# Mutating a nanobody against a Lactobacillus IrrE N-terminal-like domain protein

A lysine projecting from a helix, with leucines close by, marked the centre of the modelled site on the target, an IrrE N-terminal-like domain-containing protein from Lactobacillus. The binder was a nanobody, numbered here sequentially rather than by an antibody scheme. All structures and binding outcomes were computed, and none was measured.

Target sequence: MNNTTKYLFNFAYDNQISIILDKKINVPFSDPKRRLVVINNYEPFPLAHEIAHILNDDPGILYFTQSKSSIEGGANKLAVKLLAEYYFDELDPELYNIDTFIRYYHIPTYLRDYCFDVIKWSKN

Starting nanobody: QVQLVESGGGSVQAGGSLRLSCAASGYTILAYDMGWFRQAPGKEREGVAALKTLTGKTYYADSVKGRFTVSLDNAKNTVYLQMNSLKPEDTALYYCAATSVLLRGRLGPDRVDYWGQGTQVTVSA

Computed backbone of the complex, before any changes:
């Protein structure tokens, strides 16, 4: 388990979010009413995305690959911020690079504008 | 986009308390770090308090430390400023602020992306 995933597990614990690893499921999902996230691997972005559904108190059961609603947009934005809090922590702002961050976490490239919105890093 | 609406301002005698609210609409407040600024007549806008919404870490101006508390209610998408032991020097227009820049200390006005319209606080002697 890499350090980013350990950070996300600790964050979830501190926020009363349960995480279950089940390698038999096809996609990660979350159940905000139960404050439960179920993952099938330790990849940081899908995990952060499902934690974000819990933090947003989104309705119903939400599967990672379902991605065209304002609910999914909200979860993506918050997932990016959650990863950015860890990734850019103690990093010199002059070294901030959105594309390196996206590649490091395998963030879908269509989310590049969300990364700019959350971070707006290099101009301050 | 993000809209910020402050409320809770008013008049109070010295030693009193007020609680300001800043309701956000648009994206979740957790997607930003938040702050409160104030501006007295003839003075520059100054940062009063700031909050990292994901971690809960807070920052305060020395002039308000121990008297003011910033907090978050995620369920209501709202940030609060509890102001206790108010002094006439606290009289100002108070602004809510949101930043997309990762907050690492005090929030400067040059890093604010969205401002509220402000709410007046008047503290009489």
């Amino acid at each position: 388990m890499n350090n980013t995933t350990k950070y996300l597990f600790n964050f979830a614990y501190d926020n009363q979010i349960s995480i279950i690893l089940d390698k038999k499921i096809n996609v990660p999902f979350s159940d905000p009413k139960r404050r439960l996230v179920v993952i099938n691997n330790y990849e940081p972005f899908p995990l952060a995305h499902e934690i974000a559904h819990i933090l947003n108190d989104d309705p119903g059961i939400l599967y990672f690959t379902q991605s065209k609603s304002s609910i999914e947009g909200g979860a993506n934005k918050l997932a990016v911020k959650l990863l950015a809090e860890y990734y850019f922590d103690e990093l010199d702002p002059e070294l901030y690079n959105i594309d390196t961050f996206i590649r490091y976490y395998h963030i879908p490239t269509y989310l590049r504008d969300y990364c700019f919105d959350v971070i707006k890093w290099s101009k301050n | 986009q993000v809209q910020l609406v402050e409320s809770g301002g008013g008049s109070v005698q010295a030693g009193g308390s007020l609680r300001l609210s800043c309701a956000a609409s648009g994206y979740t407040i957790l997607a930003y770090d938040m702050g409160w600024f104030r501006q007295a007549p003839g003075k520059e806008r100054e940062g009063v308090a700031a909050l990292k919404t994901l971690t809960g870490k807070t920052y305060y101006a020395d002039s308000v430390k121990g008297r003011f508390t910033v907090s978050l209610d995620n369920a209501k998408n709202t940030v609060y400023l509890q102001m206790n032991s108010l002094k006439p020097e606290d009289t100002a227009l108070y602004y809510c602020a949101a930043t997309s820049v990762l907050l690492r200390g005090r929030l400067g006005p040059d890093r604010v992306d969205y401002w509220g319209q402000g709410t007046q606080v008047t503290v009489s002697a």

That lysine, the target's K81, formed a salt bridge with the nanobody's D33 and hydrogen bonds with T53 and the backbones of L30 and Y32. CDR3 reached across to the target's F88, Y96 and K120. A script chose paired mutations, and each variant was compared with the current lead, initially the starting nanobody.

## K52Y and R111T

K52Y with R111T was predicted to bind much more weakly. K52 in CDR2 had formed a salt bridge with the target's E85, while R111 in CDR3 lay against the target's N124. Both positive charges were removed, and the variant could not be placed reliably. Losing the bridge was a plausible cause, though neither mutation was tested alone.

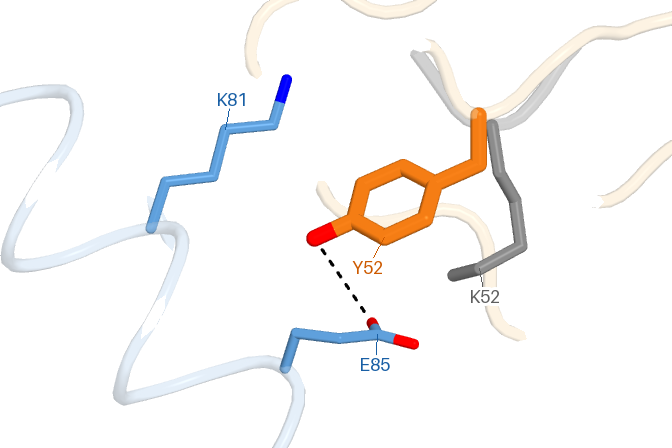
K52Y beside the target's K81 and E85, with the old side chain gray, the new one orange and target residues blue. The close-ups each come from a single predicted structure, whose polar contacts are dashed; the text goes by what most predictions agree on, which may be fewer bonds.

## L54I and S100K

Weaker binding was predicted for L54I with S100K. L54 in CDR2 had rested against the target's L78, K81 and L82, whereas S100 in CDR3 only grazed the target's D117 and V118. Isoleucine branches nearer the backbone than leucine and may have fitted poorly, but the modelled complex was too uncertain to tell.

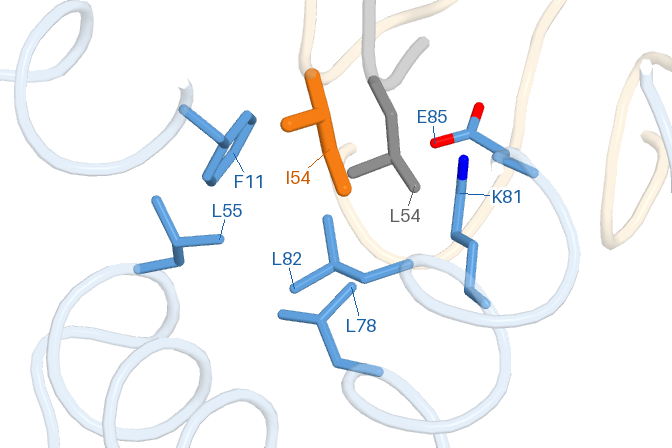
L54I with the target's F11, L78, K81 and L82.

## T53F and S100W

The T53F and S100W variant was predicted to bind far worse. Phenylalanine lacks the hydroxyl that suited CDR2's T53 to hydrogen bonding with the target's K81, and tryptophan is far bulkier than serine. Either change might explain why no dependable binding arrangement emerged.

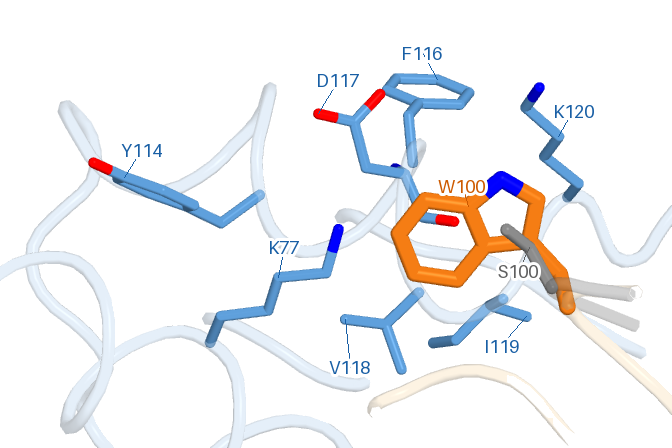
S100W, overlaid on the earlier design's pose, near the target's Y114, D117 and V118.

## Y32R and R104L

Combining Y32R and R104L gave a variant predicted to bind worse, with its position unresolved. R104 in CDR3 had touched the target's P93 and hydrogen-bonded to its Y96 and L91 backbone, bonds that a leucine side chain cannot make. Y32 in CDR1 bound the target's K81 through its backbone, but arginine there may have brought unwelcome positive charge.

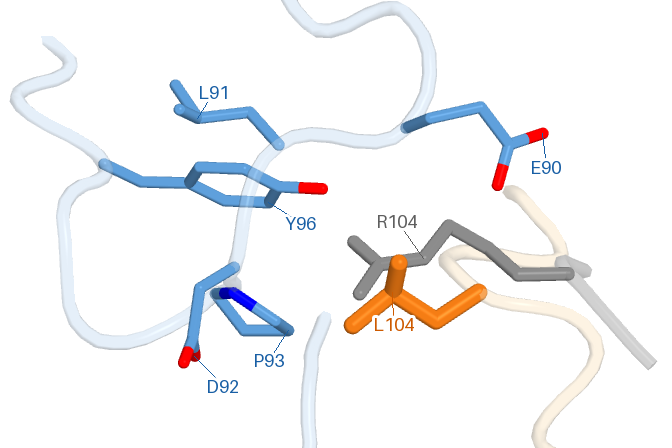
R104L with the target's L91, P93 and Y96.

## L54W and D113L

L54W and D113L together were predicted to bind far more weakly. Tryptophan may have been too large for the space by the target's L78 and L82, while leucine removed the salt bridge from CDR3's D113 to the target's K120. No credible complex was available to separate these effects.

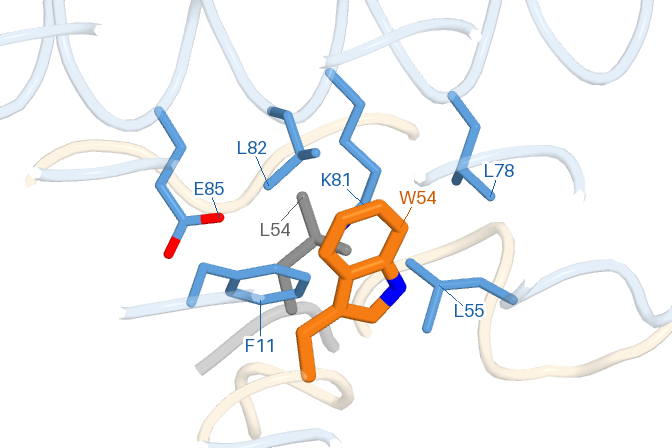
L54W among the target's F11, L78, K81 and L82.

## L54I and S100R

Paired with S100R, L54I was predicted to bind much worse, and its placement was again unreliable. The penalty exceeded that of L54I with S100K, suggesting that arginine suited position 100 less than lysine did. The target's nearby D117 evidently did not make either positive residue a sufficient remedy.

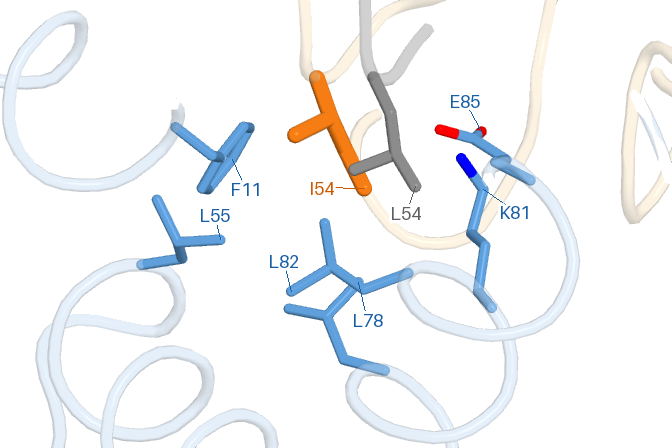
L54I beside the target's L55, L78 and L82.

## S100G and L102P

Much weaker binding was predicted for S100G with L102P. L102 in CDR3 had covered the target's A84, E85 and F88. Proline shortens that side chain and constrains the backbone, while glycine adds flexibility, so the pair may have reshaped the loop. The model was too uncertain to confirm this.

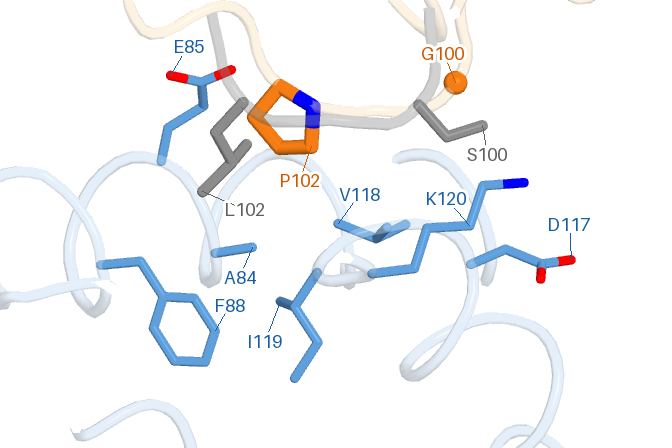
L102P and S100G near the target's A84, E85, F88 and V118.

## Y27W and L102H

The variant carrying Y27W and L102H was predicted to bind more weakly and lacked a well-defined orientation. Tryptophan enlarged a CDR1 ring that had leaned on the target's K77. Histidine put a polar ring where leucine had met the target's A84 and F88, probably a poorer match for those nonpolar side chains.

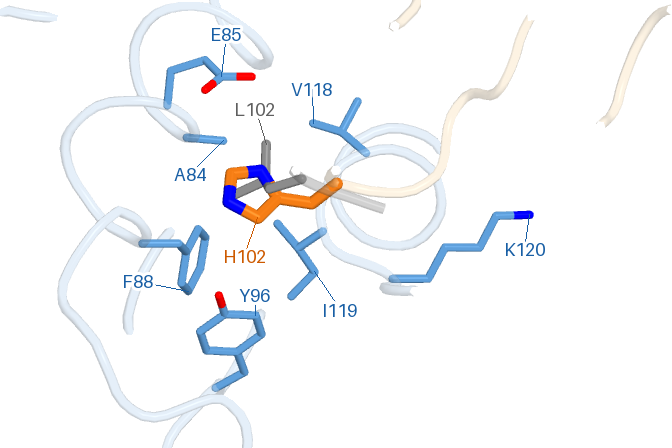
L102H with the target's A84, E85 and F88.

## Y27L and L102N

Y27L with L102N was predicted to bind far worse, again without a trustworthy structure. The ring beside the target's K77 was gone, and asparagine, although near leucine in size, offered a polar amide to the target's A84 and F88. Leucine may have mattered at 102, although each replacement had come with another mutation.

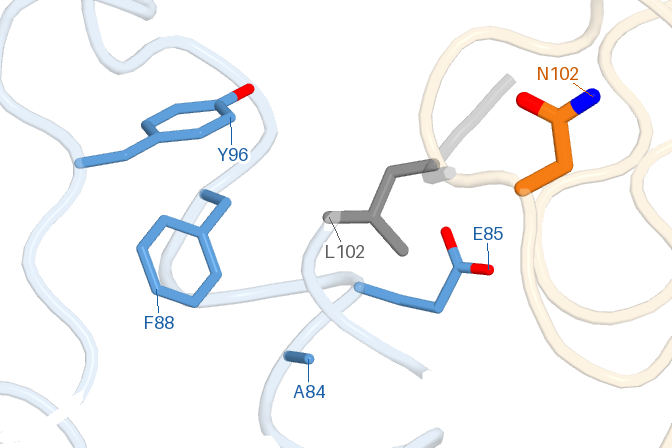
L102N with the target's A84, E85, F88 and Y96.

## A31I and V101I

A31I with V101I was predicted to bind more tightly and became the current lead. In CDR1, A31 had only brushed the target's L78 and K81, whereas isoleucine settled against the target's K77 and L78. Position 101 in CDR3 kept its contact with the target's K120. Added hydrophobic contact at 31 was the likelier explanation, though it was not isolated.

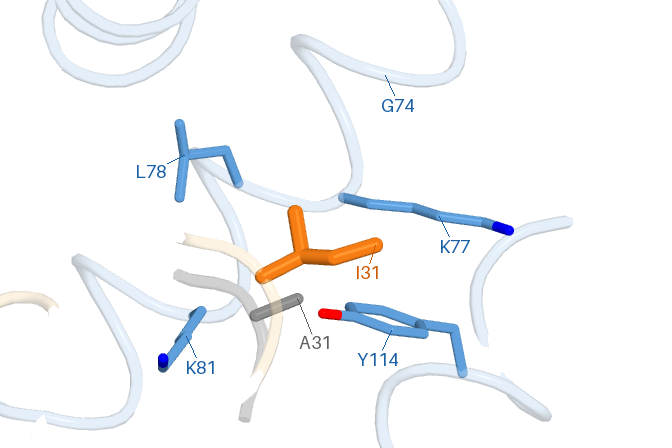
A31I near the target's K77, L78 and K81.

## T28S and L54D

Adding T28S and L54D gave a variant predicted to bind much more weakly, with no reliable placement. Serine trimmed a methyl group from CDR1's T28, which touched the target's N56. Aspartate was the more drastic change, introducing charge where the lead's L54 met the target's F11, L78, K81 and L82, a largely oily surface.

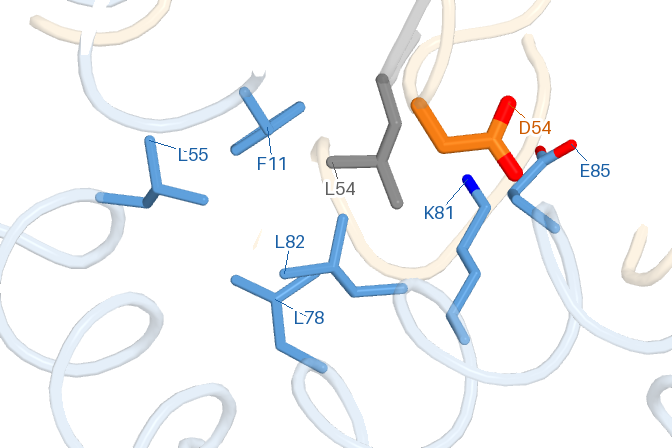
L54D, overlaid on the earlier design's pose, among the target's F11, L78, K81 and L82.

## Y32R and L102M

Far worse binding was predicted for Y32R with L102M, and the complex was ill-defined. In the current lead, L102 contacted the target's K81, A84, E85 and V118 and shared a backbone hydrogen bond with that valine. Methionine preserved hydrophobicity, so its different shape, or arginine's charge near the target's K81, may have been responsible.

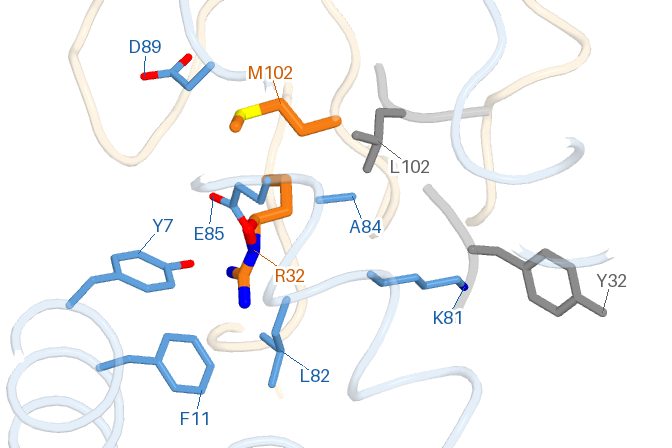
L102M and Y32R near the target's K81, A84 and E85.

## L30F and D33N

The CDR1 pair L30F and D33N was predicted to bind far more weakly and yielded no convincing structure. L30 had lain against the target's L55 and L78, where phenylalanine may have been crowded. Asparagine at 33 would relieve repulsion from the target's E85 but forfeit the salt bridge to its K81, possibly a poor exchange.

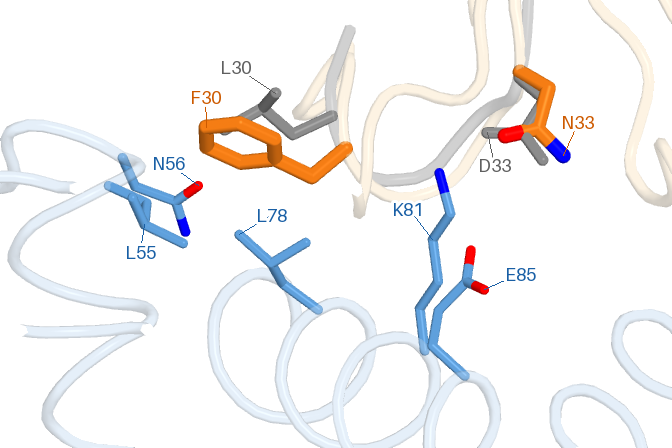
L30F and D33N, overlaid on the earlier design's pose, with the target's L55, L78, K81 and E85.

## T28V and I101Q

T28V with I101Q was predicted to bind about as well as the current lead, which was retained. Valine still touched the target's N56, and glutamine still touched its K120. Opposite shifts in polarity left both contacts intact, suggesting tolerant positions, although the effects could have cancelled.

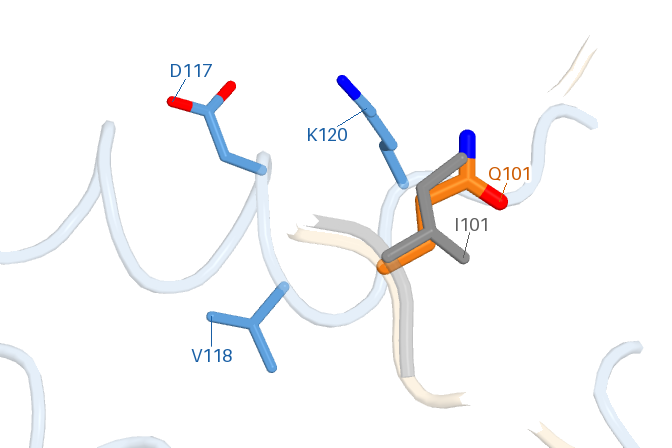
I101Q near the target's D117, V118 and K120.

## I31K and S100T

I31K with S100T was predicted to bind worse. Lysine gave up isoleucine's contacts with the target's K77 and L78 and only skimmed its N56 and K81. Threonine touched the target's V118 and made a backbone hydrogen bond to its K81. The nanobody shifted, gaining a salt bridge from K52 to the target's D89 and R104 contacts with the target's L91 and P93, while L30 lost hold of the target's L55, L78 and K81. The CDR1 losses apparently outweighed the gains.

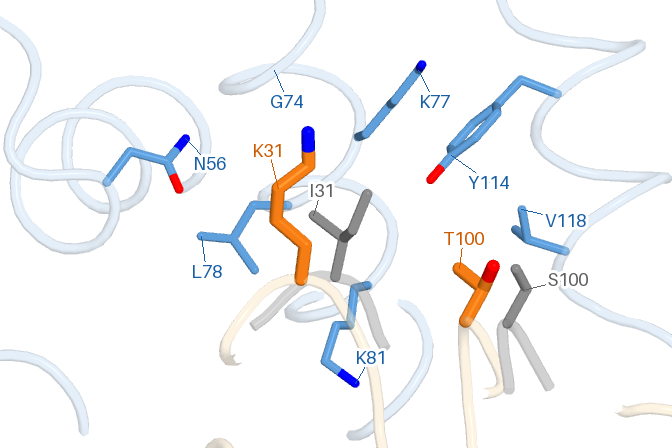
I31K and S100T with the target's N56, K77, L78, K81 and V118.

## I31H and L54F

Predicted binding was essentially unchanged by I31H with L54F, and neither was kept. Histidine hydrogen-bonded to the target's N56 and touched its G74 and L78. Phenylalanine preserved leucine's contacts and also reached the target's E85, so an aromatic ring could be accommodated at 54. Elsewhere, R111 gained a hydrogen bond to the target's S122, while L30 left the target's L78.

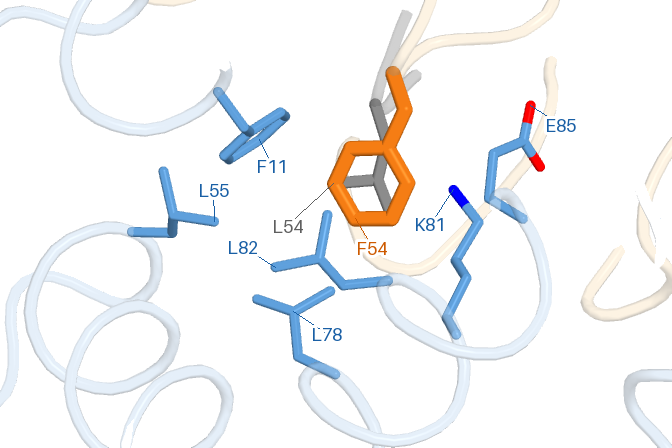
L54F among the target's F11, L78, K81, L82 and E85.

## L54E and S100V

L54E combined with S100V was predicted to bind much worse and could not be positioned with confidence. Like aspartate, glutamate brought negative charge to the hydrophobic patch around the target's F11 and L82, close to its E85. That seemed the likelier problem, although valine's branched shape at 100 could have contributed.

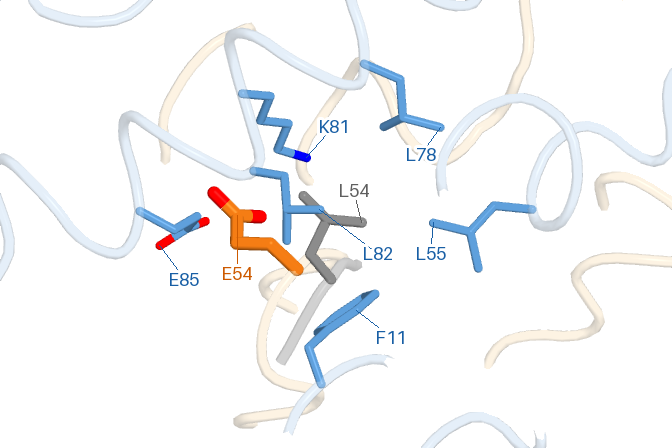
L54E, overlaid on the earlier design's pose, near the target's F11, L78, L82 and E85.

## I31R and S100L

I31R with S100L was predicted to bind better and replaced the current lead. Leucine lay against the target's Y114, D117 and V118, filling space that serine had scarcely used. Arginine kept contact with the target's K77 and L78, despite carrying the same charge as K77. T99 gained a hydrogen bond to the target's K120, and L103 and R104 engaged the target's D89, although L30 lost the target's L78. A better-seated CDR3 plausibly explained the gain, but neither mutation could be credited alone.

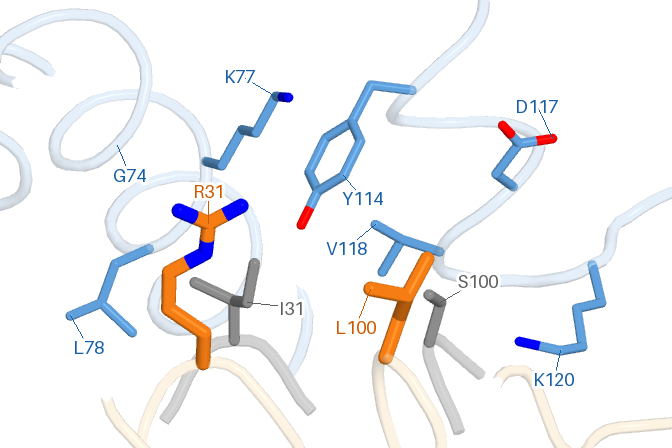
I31R and S100L with the target's K77, L78, Y114, D117 and V118.

## The resulting design and the target's preferences

The best design carried A31R, S100L and V101I. It had a confidently modelled interface and was predicted to bind far more tightly than the starting nanobody.

Final nanobody: QVQLVESGGGSVQAGGSLRLSCAASGYTILRYDMGWFRQAPGKEREGVAALKTLTGKTYYADSVKGRFTVSLDNAKNTVYLQMNSLKPEDTALYYCAATLILLRGRLGPDRVDYWGQGTQVTVSA

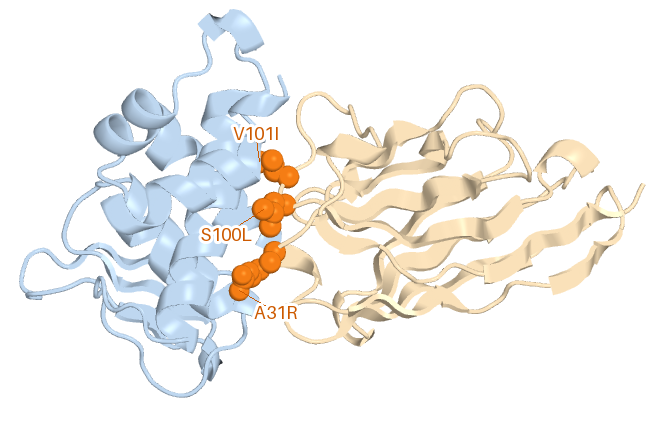
The final complex, with the target pale blue, the nanobody pale orange and side chains differing from the start as orange spheres.

Because mutations came in pairs, preferences at single positions remained inferences. The predictions favored keeping the polar network around the target's K81: an acid at nanobody position 33, a hydroxyl at 53 and the CDR1 backbone. They also favored retaining the nanobody's K52 and D113 opposite the target's E85 and K120, and its R104 and R111 for hydrogen bonds near the target's L91 and N124.

Around this network, the predictions favored well-fitted nonpolar surface. Position 54 suited leucine, or possibly phenylalanine, against the target's F11 and L82. Position 31 did well with isoleucine or arginine reaching the target's L78. In the final CDR3, L100 covered the target's Y114 and V118, I101 had moved to its A84, E85 and V118, and L103 met its F88 and Y96.

The predictions argued against acids, isoleucine or tryptophan at 54, positive residues or tryptophan at 100, arginine at 32, and giving up the salt bridges. Every variant replacing L102 also fared worse, although that residue was not among the main contacts of the final interface.